Substitutions in a minibinder against the Bsr4717 protein

The binder covers a surface of the Bacteroidales protein Bsr4717 made up of several strands and the loops and helices beside them. It is a helical minibinder of 91 residues. All structures and binding outcomes described here are computed, not measured.

Target sequence: MTRDSKFINNESEHQYEFHVEGYVAKIEYLKSANGEIYLTHTGVPAELGGKGIGSQLVEKVLNDIEQQGLHVIPRCPFVSDYIQKHPEWERIVLKNS

Starting design: SIDFEAMSEEELYDLLLKRQIEFFKAANDGKTGMSEEEVRAFFKENLDKMLKEMDVLVDDMSEAEKADLAEKSAIRHMMLLVVKRRRARNQ

Co-folded model of the target and the binder:
């Protein structure tokens, strides 16, 4: 069975969402007055655990922020850990953050 | 079911830290490469930074915006309450 997946920026809920197999993984955020994006919490349902969904979501979120021409401030430990392991993403991290 | 408004600053902080660590362990299937002590220190560092930054961010938010953020996320609700209680304590 091929599953459908969908990545969206749910601006009204202040979160990115990755819809997989009827479950939703999310990264919550806050935007500063200057447009910088604080990534504050990553939630991956237990049913999606162990499938790399969290890492896929982070990558999609960082790509979207980069395409918007914005900077990210990783204040979710899951995202901070991802960037530490993939340091090429430091290019969009807000300097001195 | 949980009434965050009734919780102390310390209870809210501890619950925030606990929930974020629980998620991280579940998302990594226990394969973090860090000891429990290292995980806790890493999460504490990130939470402390975010709470200080939230204290700045709330100055640009109306009460309606804060209420909306809190309604939509327990994590944001608890963070906003910690900031509110710290401000009240430090007046």
């Amino acid at each position: 069975m091929t599953r459908d997946s969908k990545f969206i920026n749910n601006e009204s809920e202040h979160q990115y969402e990755f819809h997989v197999e009827g479950y939703v993984a999310k990264i919550e955020y806050l935007k500063s007055a200057n447009g910088e994006i604080y990534l504050t919490h990553t939630g991956v349902p237990a049913e999606l655990g162990g499938k790399g969904i969290g890492s896929q979501l982070v990558e999609k979120v960082l790509n979207d922020i980069e395409q918007q021409g914005l900077h990210v401030i990783p204040r979710c430990p899951f995202v901070s850990d991802y960037i530490q392991k993939h340091p090429e993403w430091e290019r969009i991290v807000l300097k001195n953050s | 079911s949980i009434d965050f408004e009734a919780m102390s600053e310390e209870e809210l902080y501890d619950l925030l830290l606990k929930r974020q660590i629980e998620f991280f362990k579940a998302a990594n299937d226990g394969k973090t490469g860090m000891s429990e002590e290292e995980v806790r220190a890493f999460f504490k560092e990130n939470l402390d930074k975010m709470l200080k930054e939230m204290d700045v961010l709330v100055d640009d938010m109306s009460e309606a915006e804060k209420a909306d953020l809190a309604e939509k996320s327990a994590i944001r609700h608890m963070m906003l309450l910690v900031v509110k209680r710290r401000r009240a304590r430090n007046q």

The target's strands present Glu28, Leu30, Tyr38, Thr40 and His41. Around them lie Ser12 to His14, a glycine-rich loop at Gly50, and Arg75, which leads into a helix bearing Pro77 and Phe78. Each trial modifies, and is compared with, the working design, meaning the best design so far.

Trial 1. The R76K variant shows greatly reduced predicted binding. In binder helix 4, Arg76 forms a salt bridge with target Glu28, hydrogen bonds to the backbone of Glu13 and His14, and rests on Leu30. Lysine keeps the His14 and Leu30 contacts and reaches the target Tyr29 backbone, but loses the bonds to Glu13 and Glu28. Its amine probably cannot span the partners that arginine's broad guanidinium group joins. Arg76 stays.

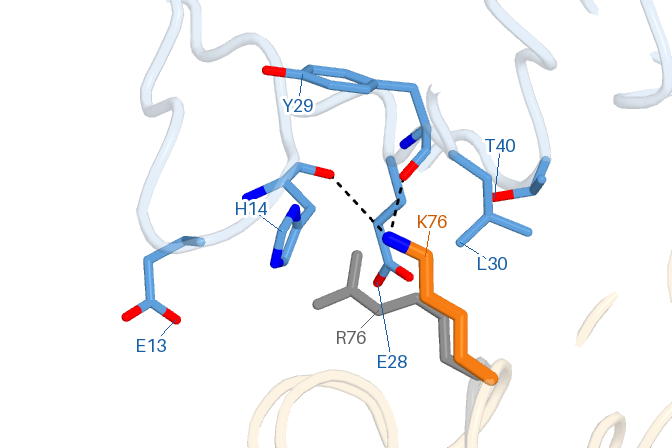
R76K beside target Glu13, His14, Glu28 and Tyr29, with the old side chain gray, the new one orange and target residues blue. The close-ups each come from a single predicted structure, whose polar contacts are dashed; the description keeps to bonds found in a majority of the models.

Trial 2. With D29H, the binder's predicted affinity falls sharply. Asp29, in the loop after binder helix 1, lies against target Gly50, and histidine does the same. The contacts do not explain the loss, and the working design keeps aspartate.

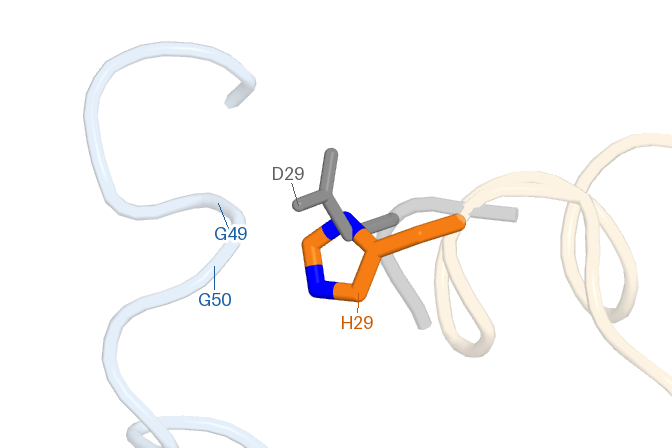
D29H with target Gly49 and Gly50.

Trial 3. The M79E mutant looks like a large step backward in the predictions. Met79 in binder helix 4 only grazes target Thr40, yet the glutamate variant has no reliable bound model. The cost may come from placing a charge in a partly enclosed spot with no partner. Met79 is retained.

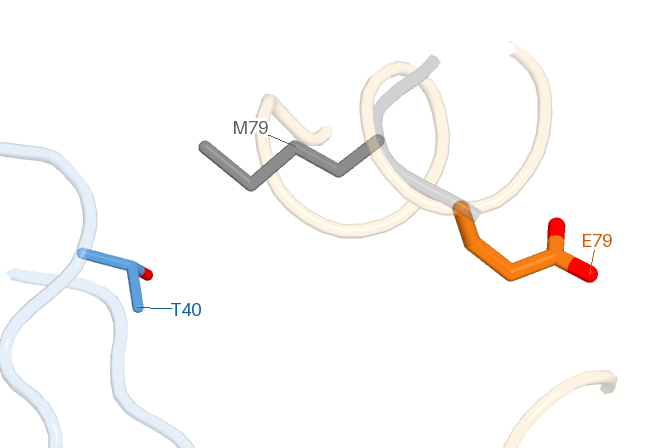
M79E with target Thr40.

Trial 4. The I75L variant shows much weaker computed binding. Ile75 in binder helix 4 sits against target His41, whereas with leucine the binder cannot be placed with confidence. The two side chains are equal in size and both nonpolar, so shape, particularly isoleucine's branch next to the backbone, may be what matters. Ile75 stays.

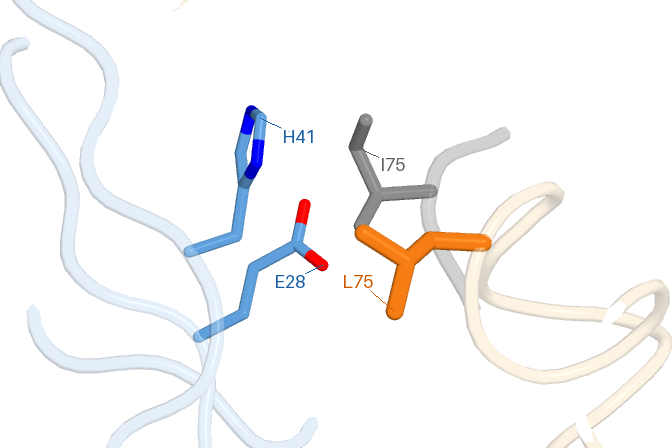
I75L with target Glu28 and His41.

Trial 5. N28E+L57V modifies binder helices 1 and 2, and expected affinity drops steeply. Asn28 touches target Phe78, while Leu57 fits against target Leu30, Ser32 and Tyr38. The variant's binding geometry is uncertain. Valine may be too short for that patch, or glutamate unwelcome beside an aromatic ring, but the effects cannot be separated. Neither is kept.

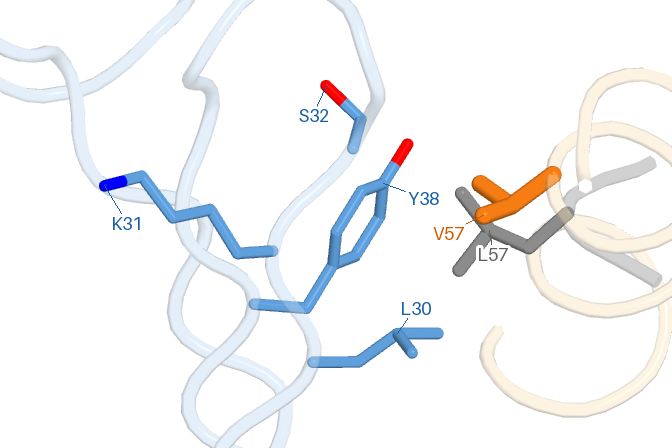
L57V with target Leu30, Ser32 and Tyr38.

Trial 6. The M50A mutant looks like a major setback for predicted binding. Met50 extends from binder helix 2 across target Tyr38, Thr40 and Arg75. With alanine, no dependable complex emerges, plausibly because a methyl group leaves empty the space that the long, flexible side chain fills. Met50 remains.

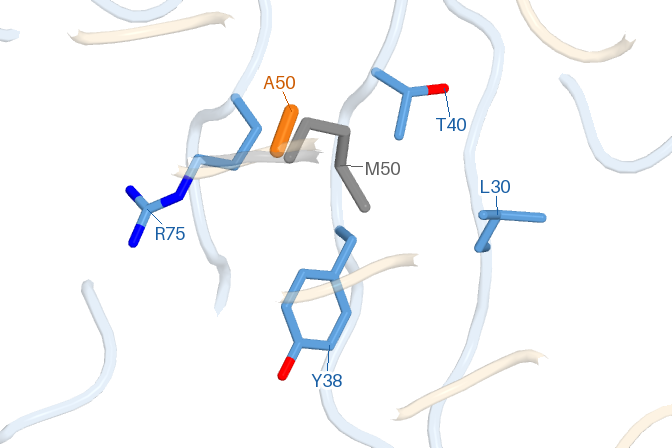
M50A with target Tyr38, Thr40 and Arg75.

Trial 7. The K72Y variant shows strongly reduced binding in the model. Lys72 in binder helix 3 hydrogen bonds to the target Ser12 backbone and lies along Glu13. A bulky ring may fit poorly here, although the variant's placement is too uncertain to show its contacts. The substitution is dropped.

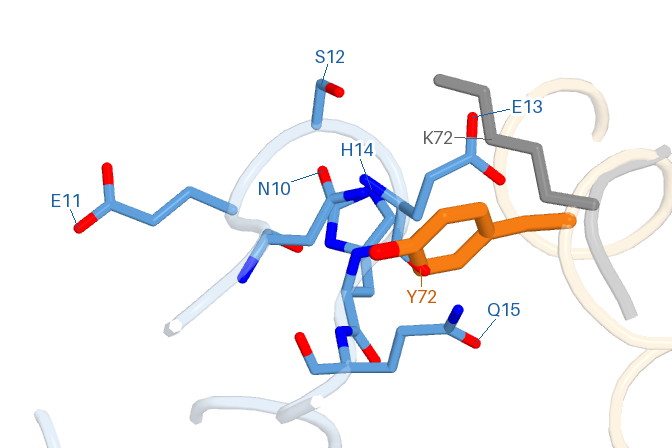
K72Y, laid onto the earlier design's pose, with target Ser12, Glu13 and His14.

Trial 8. With E53D+D60E, both in binder helix 2, predicted affinity rises. The shorter Asp53 preserves the salt bridge to target Arg75 and the contact with Tyr38, though it no longer packs along the arginine. Asp60 scarcely reaches target Ala33, whereas the longer Glu60 rests on it and hydrogen bonds to its backbone. Either adjustment of reach could account for the gain, and both enter the working design.

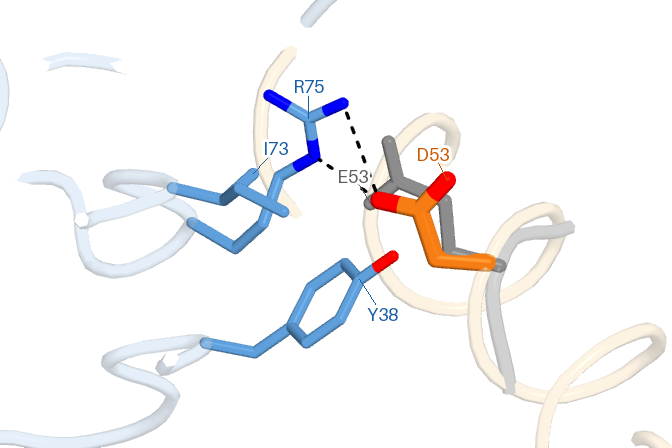
E53D with target Tyr38, Ile73 and Arg75.

Trial 9. The N28T+M50E mutant looks like a large step backward in computed binding. It replaces the binder residues that meet target Phe78 and the Tyr38, Thr40 and Arg75 patch, and yields no trustworthy bound structure. Losing methionine's nonpolar packing would fit trial 6, but Thr28 may also contribute. Both are discarded.

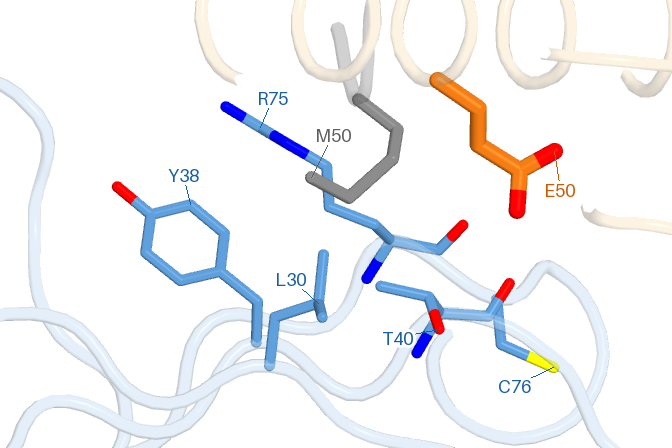
M50E with target Tyr38, Thr40 and Arg75.

Trial 10. The D53I variant shows far weaker predicted binding. Binder Asp53 pairs with target Arg75 and touches Tyr38, while the isoleucine variant cannot be positioned reliably. Removal of the charge partner for Arg75 is a likely cause. Asp53 stays.

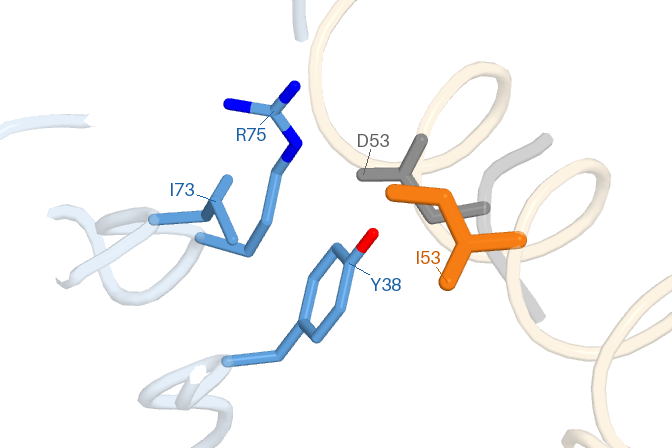
D53I with target Tyr38, Ile73 and Arg75.

Trial 11. When the binder carries K72N, its modelled affinity falls steeply. Asparagine stays against target Glu13 and hydrogen bonds to it, but gives up lysine's bond to the Ser12 backbone. This modest exchange does not by itself explain so large a loss. Lys72 is retained.

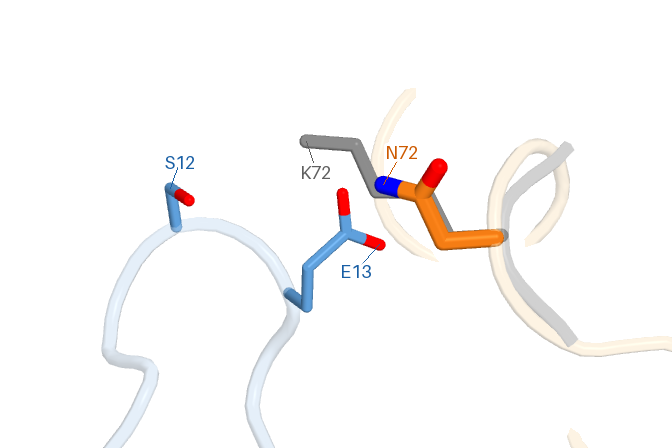
K72N with target Ser12 and Glu13.

Trial 12. The L69M+R76N mutant looks much poorer in the predictions. Leu69 in binder helix 3 covers target His14 and Leu30, which Arg76 also contacts, and the variant has no well-defined binding mode. Short, neutral asparagine presumably cannot replace the salt bridge to target Glu28, in line with trial 1, though the part played by Met69 is unknown. Neither is carried forward.

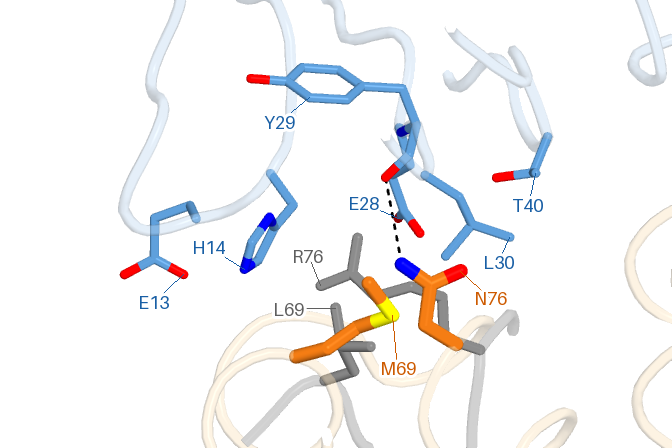
L69M+R76N with target Glu13, His14, Glu28 and Leu30.

Trial 13. The F42N variant shows essentially unchanged predicted binding. Phe42 in binder helix 2 lies over target Pro77, Ser80 and Asp81. Asparagine only brushes Pro77, and binder Asn28 also loses contact with target Phe78. This packing apparently contributes little overall, but with no gain the working design keeps Phe42.

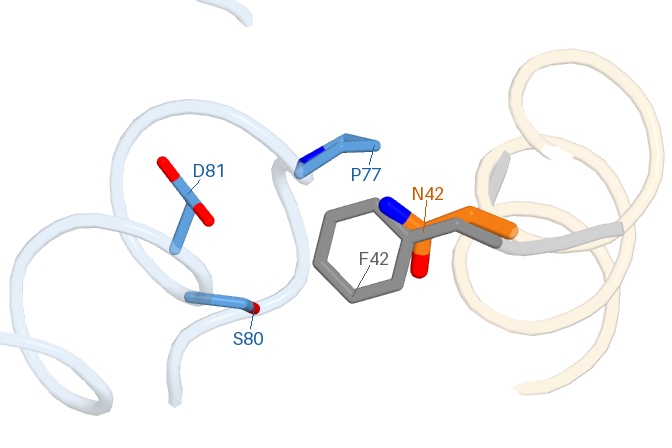
F42N with target Pro77, Ser80 and Asp81.

Trial 14. N28G alters the end of binder helix 1, and expected affinity rises. Asn28 rests on target Phe78, whereas glycine only skims Gly50. The neighbouring binder Asp29 takes up the Phe78 contact and trades a hydrogen bond to the target backbone at Gly50 for one at Ser55. Glycine's flexibility may let the following loop settle more comfortably. Gly28 joins the working design.

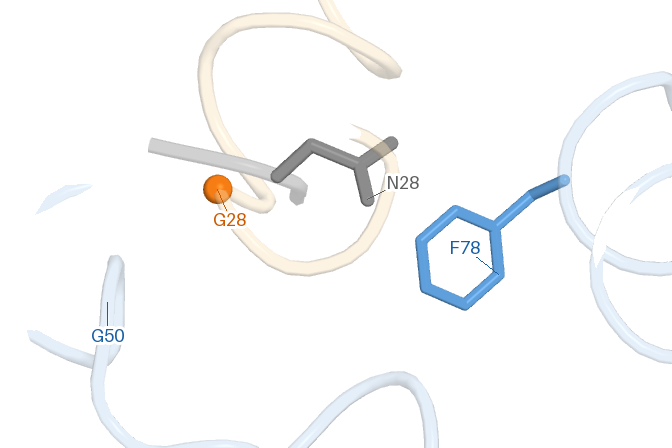
N28G with target Gly50 and Phe78.

Trial 15. The F43V mutant looks like an improvement in computed binding. Both side chains reach target Pro77 from binder helix 2, and the differences lie elsewhere. Binder Phe23 gains contact with target Gly43, while binder Ala27 loses target Val44. Binder Asp29 leaves target Ser55 and Phe78 to lie against Gly50 and bond to its backbone. The smaller valine may allow helix 1 and its loop to reseat, and it is carried forward.

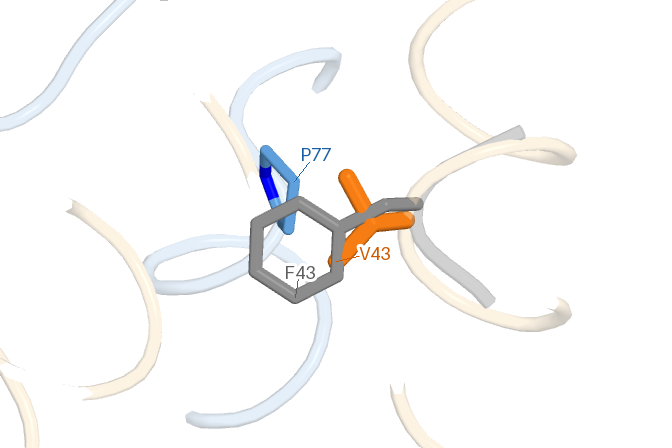
F43V with target Pro77.

Trial 16. The D53L variant shows reduced predicted binding. Leucine still touches target Tyr38 but cannot form the salt bridge to Arg75. Binder Gln20 also loses its bond to target Thr40, and binder Met50 and Leu57 part from target Tyr38 and Ser32, respectively. Together with trial 10, this suggests that nonpolar contact cannot replace the acid. Asp53 remains.

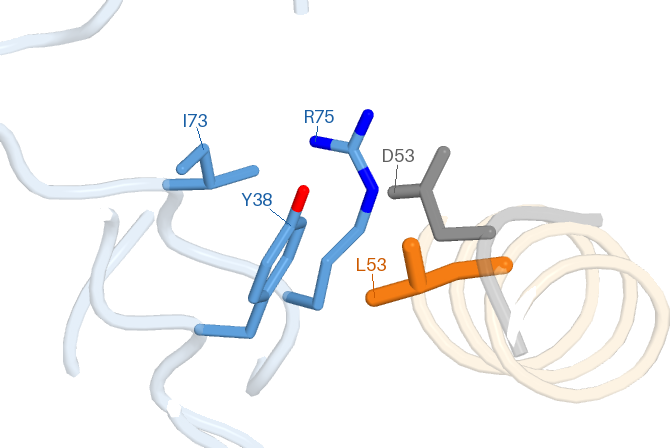
D53L with target Tyr38, Ile73 and Arg75.

Trial 17. With D29Y, modelled affinity holds about steady. Binder Asp29 hydrogen bonds to the backbone of target Gly50, Lys51 and Gly52. Tyrosine gives up these bonds and lies against Gly49 and Gly50, while binder Ala27 regains target Val44. The new packing may offset the lost bonds. Histidine fares much worse in trial 2, but in a different working design, so the two are not directly comparable. Asp29 stays.

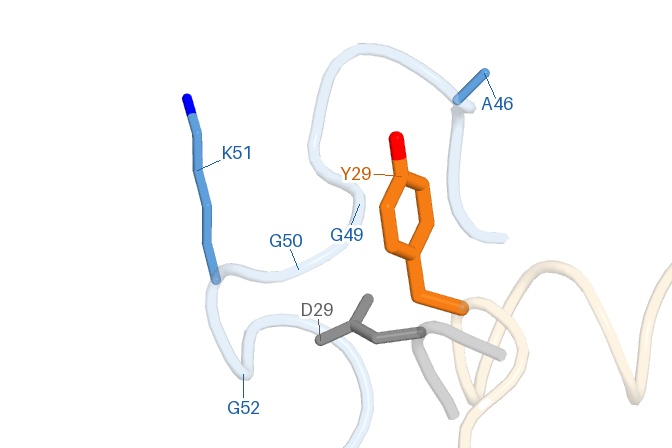
D29Y with target Gly49, Gly50, Lys51 and Gly52.

Trial 18. The K72E+I75V mutant looks neither better nor worse in the predictions. Binder Glu72 loses the bond to target Ser12, sits near the like charge of Glu13 and hydrogen bonds to His14. Val75 keeps the contact with target His41. Elsewhere, binder Met61 meets target Leu30, and binder Gln20 loses its bond to target Thr40. The substitutions may compensate for each other, but a positive charge at position 72 is apparently not essential in this combination. Neither is adopted.

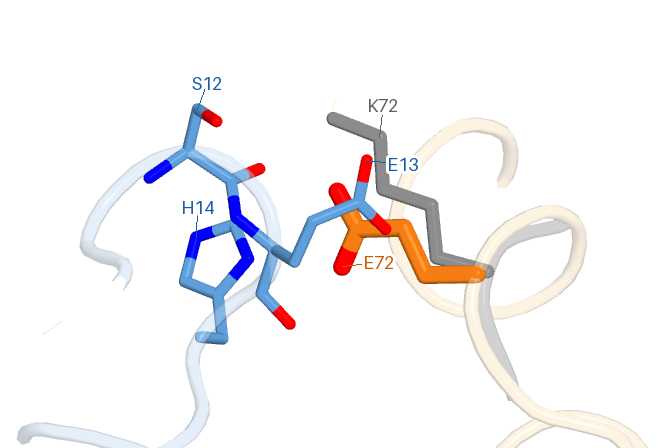
K72E with target Ser12, Glu13 and His14.

The best design overall is that of trial 15, which carries N28G+F43V+E53D+D60E. Its predicted binding is far better than that of the starting design, and its interface is modelled with confidence.

Final design: SIDFEAMSEEELYDLLLKRQIEFFKAAGDGKTGMSEEEVRAFVKENLDKMLKDMDVLVDEMSEAEKADLAEKSAIRHMMLLVVKRRRARNQ

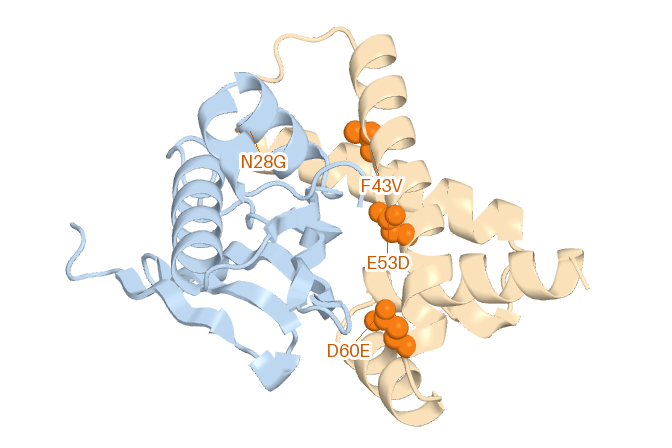
The final complex, with the target pale blue, the binder pale orange and side chains that differ from the start as orange spheres.

The predictions favor a binder that covers the target's strands with nonpolar side chains and pairs the charges on either side. Binder Met50 and Leu57 cover the patch around target Leu30, Tyr38 and Thr40, and Ile75 meets target His41. Arginine at binder position 76 engages target Glu28 and the nearby backbone, while an acid at position 53 pairs with target Arg75. Aspartate there is favored in combination with Glu60, which reaches the target Ala33 backbone.

Near the target's glycine-rich loop and Pro77 helix, the predictions prefer smaller binder residues, glycine at 28 and valine at 43, and the ring at 42 appears dispensable. They disfavor trimming Met50 to alanine, making position 53 nonpolar, replacing Arg76 even with lysine, and introducing His29, Leu75 or Glu79. Lysine is preferred to tyrosine or asparagine at binder position 72, although glutamate is tolerated there alongside Val75.